Target, a polymerase nucleotidyl transferase domain-containing protein from the Terrabacteria group: MVKKHVEIIAGEYIKALKSRNIRVEKAILFGSYAKGSAGKDSDIDIAIISPDFGKDYIEEAVILKEISEDIDLDISPRPYSLEEYKNIKQGQFLYDEIVSKGKPIVG

Starting minibinder: HETEKERIDRLKRSFFLSFVEYHAREFKTSLDNGVVPQIDVDEAMQVVEQASNFLDSLDEPDEELKALRDRLLGYILQHLEENA

Modelled complex:
């Protein structure tokens, strides 16, 4: 079943992140839900830009995914540091798929 | 009764399945459209490397993730051969 109210699910997720002391500078929905092409098996792709990220991408992704399991198992989060966000270039995945084509939730 | 290592590996696996699948789909689309920027090649190679490192860290093979990683790698190699 394609999820209705994905923005509400994303909002609950962001609240959960903040309650775990993760500062959310920006949150951006991307992928099929942002493009309106989501099917019943689609992930909810969410980029989280935070000053708390940038040390170990995989470890940070694990933390984000762990928190998401309390909210919705289809959430597929990606961590980005503020430095990555400030220094993005056209042609990089972050710019093209997330900044250019994504749908902002926060910030 | 999941151990700490098993929990971390399960979470990493979940991340990598989604991560590799998304990049494989997007790379394939670019490849079919005839325009694959070098930055996209570089990013896809990083995804392959990260997935390979995770696969190598596992006590037992993960054939599903390996197949996804190999699919992405195959698309990259096709692009490189066509532009050799």
């Amino acid at each position: 079943m394609v999820k209705k109210h994905v923005e509400i699910i994303a909002g609950e997720y962001i609240k959960a992140l903040k309650s775990r002391n993760i500062r959310v500078e920006k949150a951006i929905l991307f992928g099929s839900y942002a493009k309106g092409s989501a099917g019943k098996d689609s992930d909810i792709d969410i980029a989280i830009i935070s000053p708390d990220f940038g040390k170990d991408y995989i470890e940070e992704a694990v933390i984000l995914k762990e928190i998401s399991e309390d909210i919705d198992l289809d959430i597929s989060p990606r961590p980005y540091s503020l430095e990555e966000y400030k220094n993005i270039k056209q042609g990089q995945f972050l710019y093209d798929e997330i900044v250019s084509k994504g749908k902002p939730i926060v910030g | 009764h999941e151990t700490e290592k098993e929990r971390i590996d399960r979470l990493k696996r979940s991340f990598f399945l989604s991560f590799v699948e998304y990049h494989a789909r997007e790379f394939k689309t670019s490849l079919d459209n005839g325009v694959v920027p070098q930055i996209d090649v570089d990013e896809a190679m990083q995804v392959v490397e990260q997935a390979s490192n995770f696969l190598d860290s596992l006590d037992e093979p993960d054939e599903e993730l390996k197949a996804l990683r190999d699919r992405l790698l195959g698309y990259i190699l096709q692009h490189l051969e066509e532009n050799a």

All structures and outcomes here were computed predictions, and none was confirmed by experiment.

## Mutant 1: L11R

If tested, L11R should come out far behind the starting design. In the binder's first helix, L11 had rested against the target's V62, K65 and E66, and with arginine there the binder could not be placed reliably. Leucine probably suited the nonpolar surface formed by the valine and the carbon stems of its charged neighbours, where a charged head group would be costly to bury.

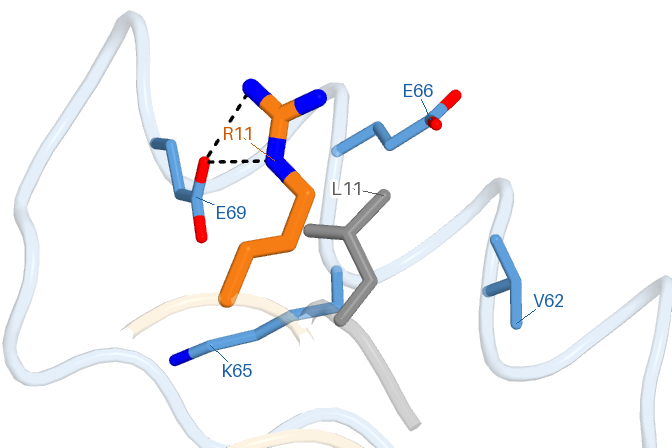
L11R beside target V62, K65, E66 and E69, with the old side chain gray, the new one orange and target residues blue. These views use one predicted model apiece and draw its polar contacts as dashes; the text follows the consensus of the predictions, so the two can differ.

## Mutant 2: S14Y/F19Q

In terms of predicted binding, S14Y/F19Q was a step backward from the starting design. On the first helix, S14 had touched target K65, and F19 had lain against target Y57 and R78. The mutant gave no trustworthy complex. Crowding by the tyrosine or loss of the phenylalanine's nonpolar surface could have been responsible.

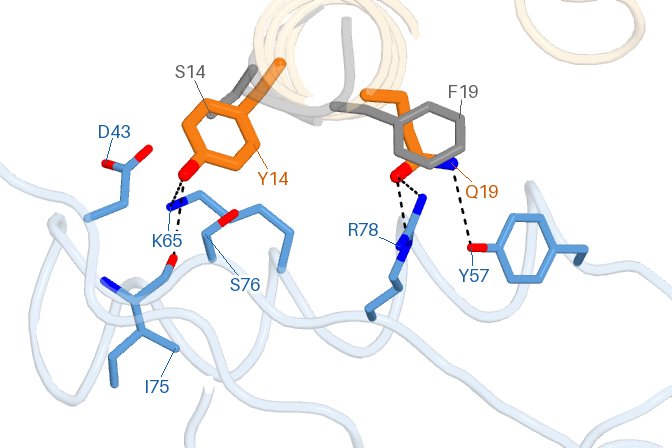
S14Y/F19Q with nearby target residues, including Y57, K65 and R78.

## Mutant 3: D40Q

Bottom line on D40Q: greatly improved predicted binding. D40, in the binder's second helix, had sat close to the target's negatively charged D96, whereas glutamine only grazed target G91. Elsewhere, binder I39 reached target K89, and binder Y22 traded a hydrogen bond to target E97 for one to the backbone of target G31. Since glutamine made so little contact, relief of charge repulsion seemed the likeliest explanation. This became the best design so far.

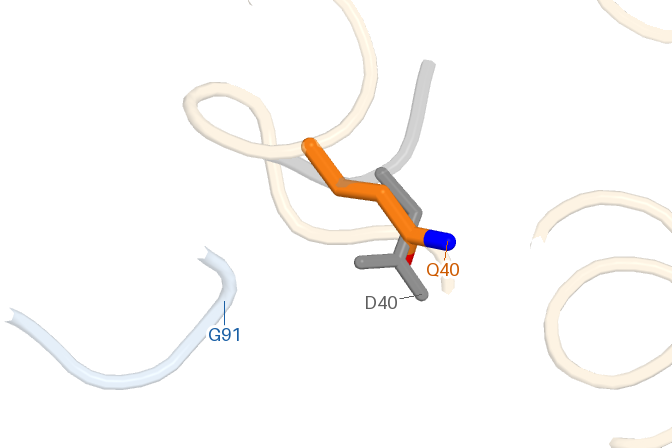
D40Q beside target G91.

## Mutant 4: L11E/P37T

The complex with L11E/P37T was predicted to be much looser than with D40Q alone. Binder E11 still met target V62 and E66, but lost target K65 and brought a negative charge near target E69. The binder's loop position 37 skimmed target G91 as either proline or threonine. The glutamate was the stronger suspect, and a new salt bridge from binder K12 to target E59 did not rescue the pair.

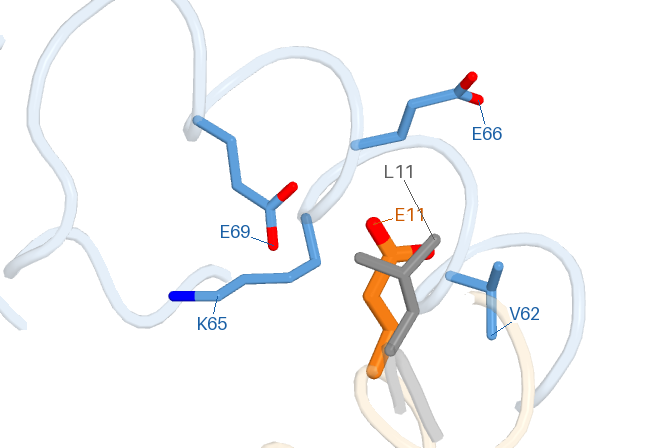
L11E among target V62, K65, E66 and E69.

## Mutant 5: I39S

In a test, I39S should come out about level with the best design so far. From the second helix, I39 had leaned on the target loop at K89, G91 and Q92. Serine gave up K89, kept Q92 and hydrogen-bonded to the target backbone at G91 and F93. Polar contacts may have offset the lost packing, and isoleucine stayed.

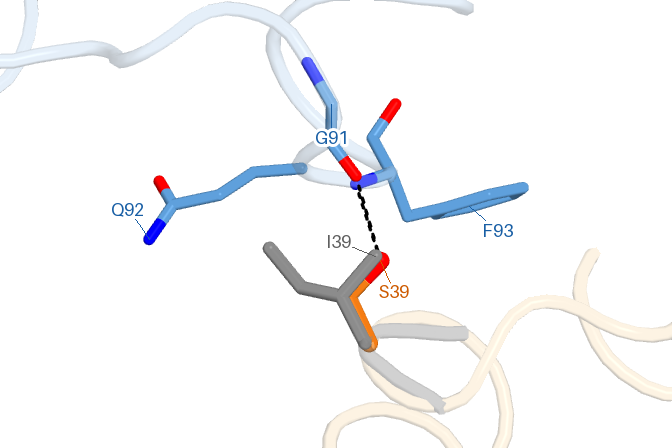
I39S near target G91, Q92 and F93, with the old binder overlaid on the new pose.

## Mutant 6: F15R/F16Y

For predicted binding, F15R/F16Y was a large step back from the best design so far. These first-helix phenylalanines had covered a hydrophobic patch, F15 meeting target Y57, I58 and A61, and F16 meeting target I58. No dependable binding arrangement emerged afterwards. Putting a charge on that patch was a plausible cause, though the arginine was never tried alone.

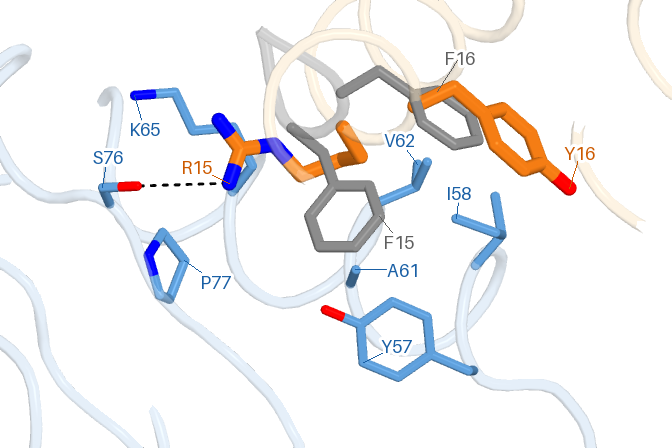
F15R/F16Y with surrounding target residues, including Y57, I58 and A61.

## Mutant 7: I39F

The verdict on I39F: predicted binding essentially unaffected. The ring kept the isoleucine's contact with target G91 and exchanged target K89 and Q92 for F93 and D96. Contacts also shifted along the first helix, where binder S18 lost its hydrogen bond to target S76. Extra bulk apparently offered no net benefit, and the change was not kept.

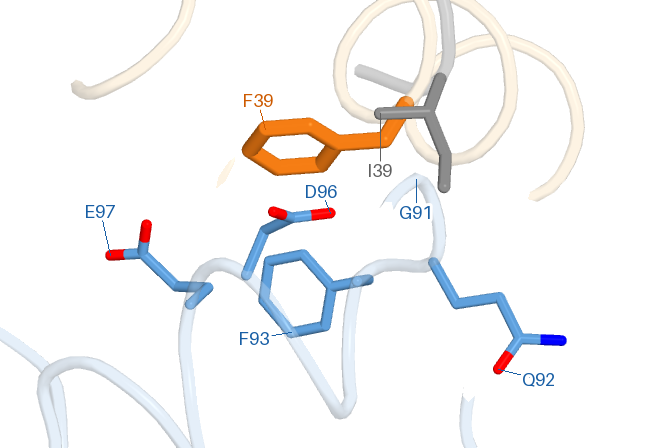
I39F near target G91, F93 and D96, with the old binder overlaid on the new pose.

## Mutant 8: R7N/L11N

With R7N/L11N, the complex was expected to be far looser than with the best design so far, still D40Q alone. The changes removed both the first-helix arginine that formed a salt bridge with target E66 and the leucine lying on target V62, K65 and E66. The binder's placement became uncertain. Short, polar asparagines probably replaced neither role, though their separate effects were unknown.

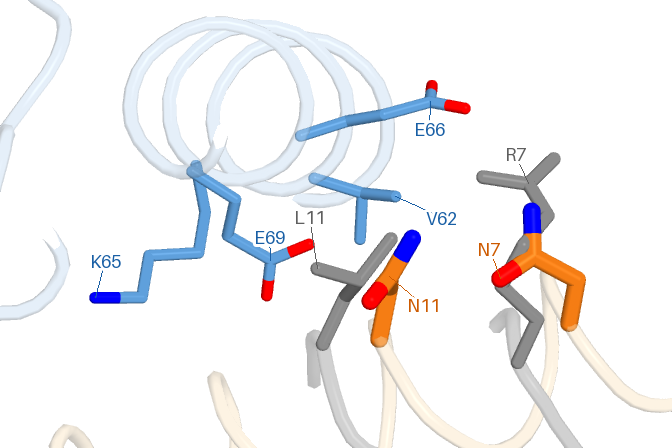
R7N/L11N facing target V62, K65, E66 and E69.

## Mutant 9: F19Y/E26Y

If tested, F19Y/E26Y should come out ahead of the best design so far. Binder position 19 touched target Y57 and R78 with either ring. Further along the first helix, E26 had pressed a negative charge against target E97. Y26 instead nestled against target Q92, F93, D96 and E97, hydrogen-bonding to D96 and the backbone of target G91 and Q92.

Exchanging repulsion for packing and hydrogen bonds looked like the main benefit, but neither change was isolated. Both were carried forward with D40Q.

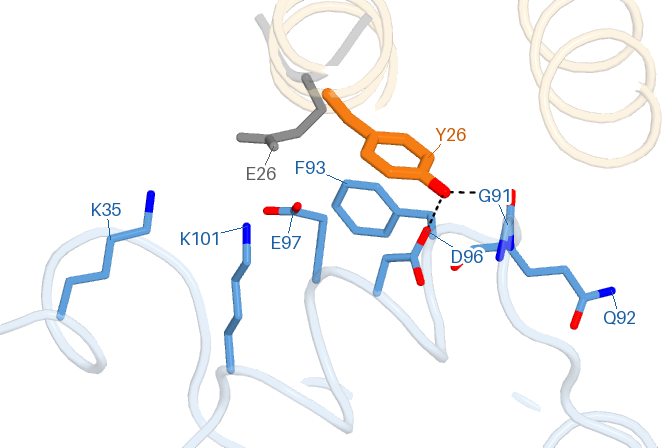
E26Y with target residues including G91, Q92, F93, D96 and E97.

## Mutant 10: K12W

In modelled binding, K12W was a step down from the new best design so far. Tryptophan met the same target residues from the first helix as lysine had, I58 and V62. Meanwhile, binder Y19 lost its packing against target R78 and binder Y26 its packing against target Q92, although hydrogen bonds appeared elsewhere. The large ring may have nudged the helix into a poorer fit, and lysine was retained.

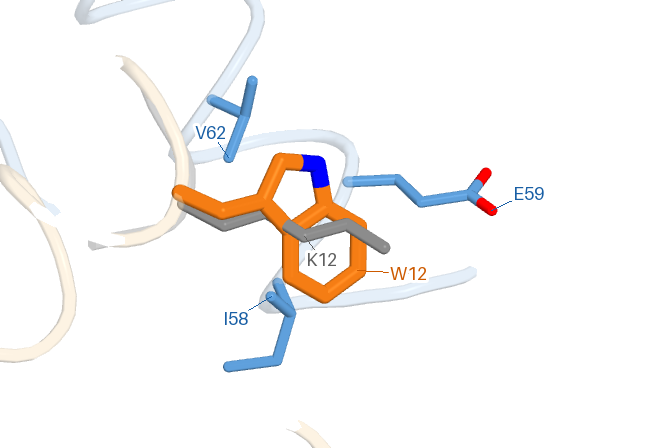
K12W beside target I58, E59 and V62.

## Mutant 11: Q40M

Bottom line on Q40M: no real difference in predicted binding. Methionine sat more fully against target G91 than glutamine had, and binder Y26 gained a hydrogen bond to the backbone of target F93. The tie supported the idea that position 40 mainly needed to be free of negative charge. Glutamine stayed.

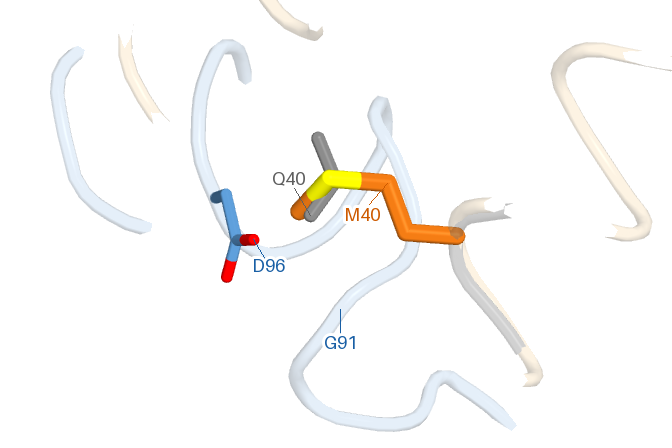
Q40M near target G91 and D96.

## Mutant 12: L11Y/E43L

The binder bearing L11Y/E43L was predicted to form a much looser complex than the best design so far. Y11 kept the leucine's target partners, V62, K65 and E66, and added E69. On the second helix, L43 still touched target F93 but lost the glutamate's hydrogen bond to that residue's backbone and its contact with target Q92. An oversized ring, the missing hydrogen bond or both could have caused the drop.

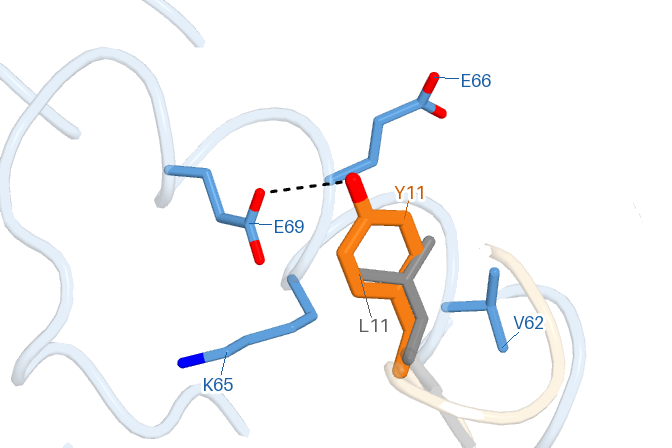
L11Y against target V62, K65, E66 and E69.

## Mutant 13: Y19L/Y22S

Put to the test, Y19L/Y22S should beat the best design so far. Binder L19 kept the tyrosine's contact with target R78 but let go of target Y57. A helical turn away, Y22 had touched target F30, D45 and F93 and hydrogen-bonded to D45. Serine retained F93 and formed a hydrogen bond to target R78.

Smaller side chains may have let the helix settle more comfortably around that arginine, though the credit could not be divided. Both changes were carried forward.

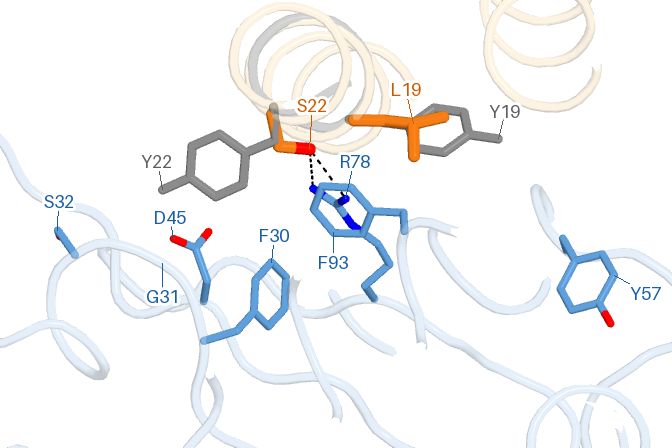
Y19L/Y22S with target residues including F30, D45, Y57, R78 and F93.

## Mutant 14: R10K/F16A

In terms of computed binding, R10K/F16A was neither a gain nor a loss against the updated best design so far. On the first helix, R10 had formed a salt bridge with target E69, and F16 had touched target I58. Neither replacement held a lasting contact, suggesting that both interactions were dispensable in this setting. The pair was not adopted.

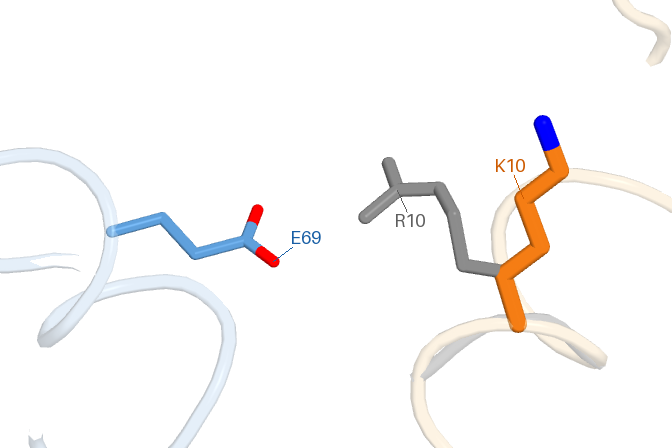
R10K near target E69.

## Mutant 15: P37Q

The upshot of P37Q: predicted binding about the same. Proline had only brushed target G91, and glutamine made similarly faint contact with target Q90 and G91. This binder loop position seemed too peripheral to matter much, and proline remained.

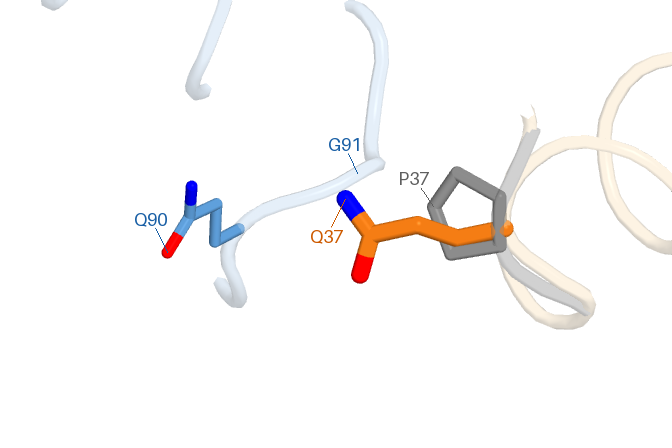
P37Q beside target Q90 and G91.

## Mutant 16: R7I/I39E

The modelled complex with R7I/I39E was about as tight as with the best design so far. Binder I7 lost the arginine's salt bridge to target E66. Binder E39 dropped target K89, kept G91 and Q92, and hydrogen-bonded to Q92, while binder Q40 gained a backbone hydrogen bond with target G91. The effects may have been small or may have cancelled, and neither change was kept.

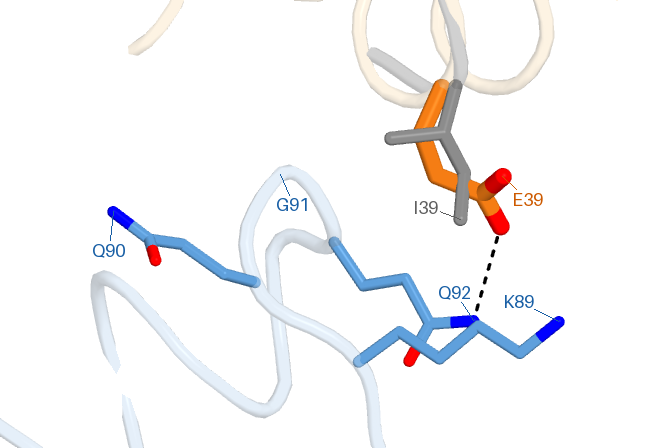
I39E alongside target K89, Q90, G91 and Q92.

## What the predictions favored

The best design overall was mutant 13, which carried F19L/Y22S/E26Y/D40Q relative to the start and was predicted to bind far better.

Its sequence: HETEKERIDRLKRSFFLSLVESHARYFKTSLDNGVVPQIQVDEAMQVVEQASNFLDSLDEPDEELKALRDRLLGYILQHLEENA

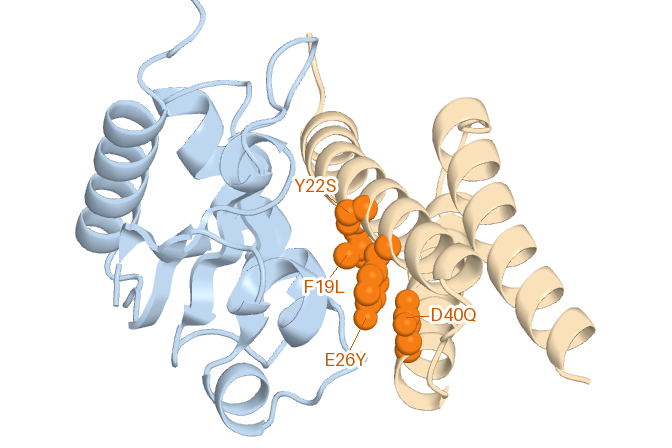
The whole final complex, with the target pale blue, the binder pale orange and side chains differing from the start as orange spheres.

Against the target helix spanning I58 to E69, the predictions favored leucine at binder position 11 and, less certainly, phenylalanine at 15. Every mutant that replaced L11 fared far worse, whether the substitute was charged, polar or aromatic, although only arginine was tried alone. Lysine was preferred to tryptophan at binder position 12.

Around target R78, they favored the compact binder pair L19 and S22, with S18 also supplying hydrogen bonds. Near target D96 and E97, they favored neutral binder residues: glutamine or methionine at 40, and probably tyrosine at 26, which could both pack and hydrogen-bond. Binder E43 may also have contributed through its bond to the backbone of target F93.

Binder positions 7, 10, 16, 37 and 39 each tolerated at least one substitution. The main things the predictions disfavored were charge on the nonpolar surface beneath binder positions 11 and 15, and acidic side chains facing the target's D96 and E97.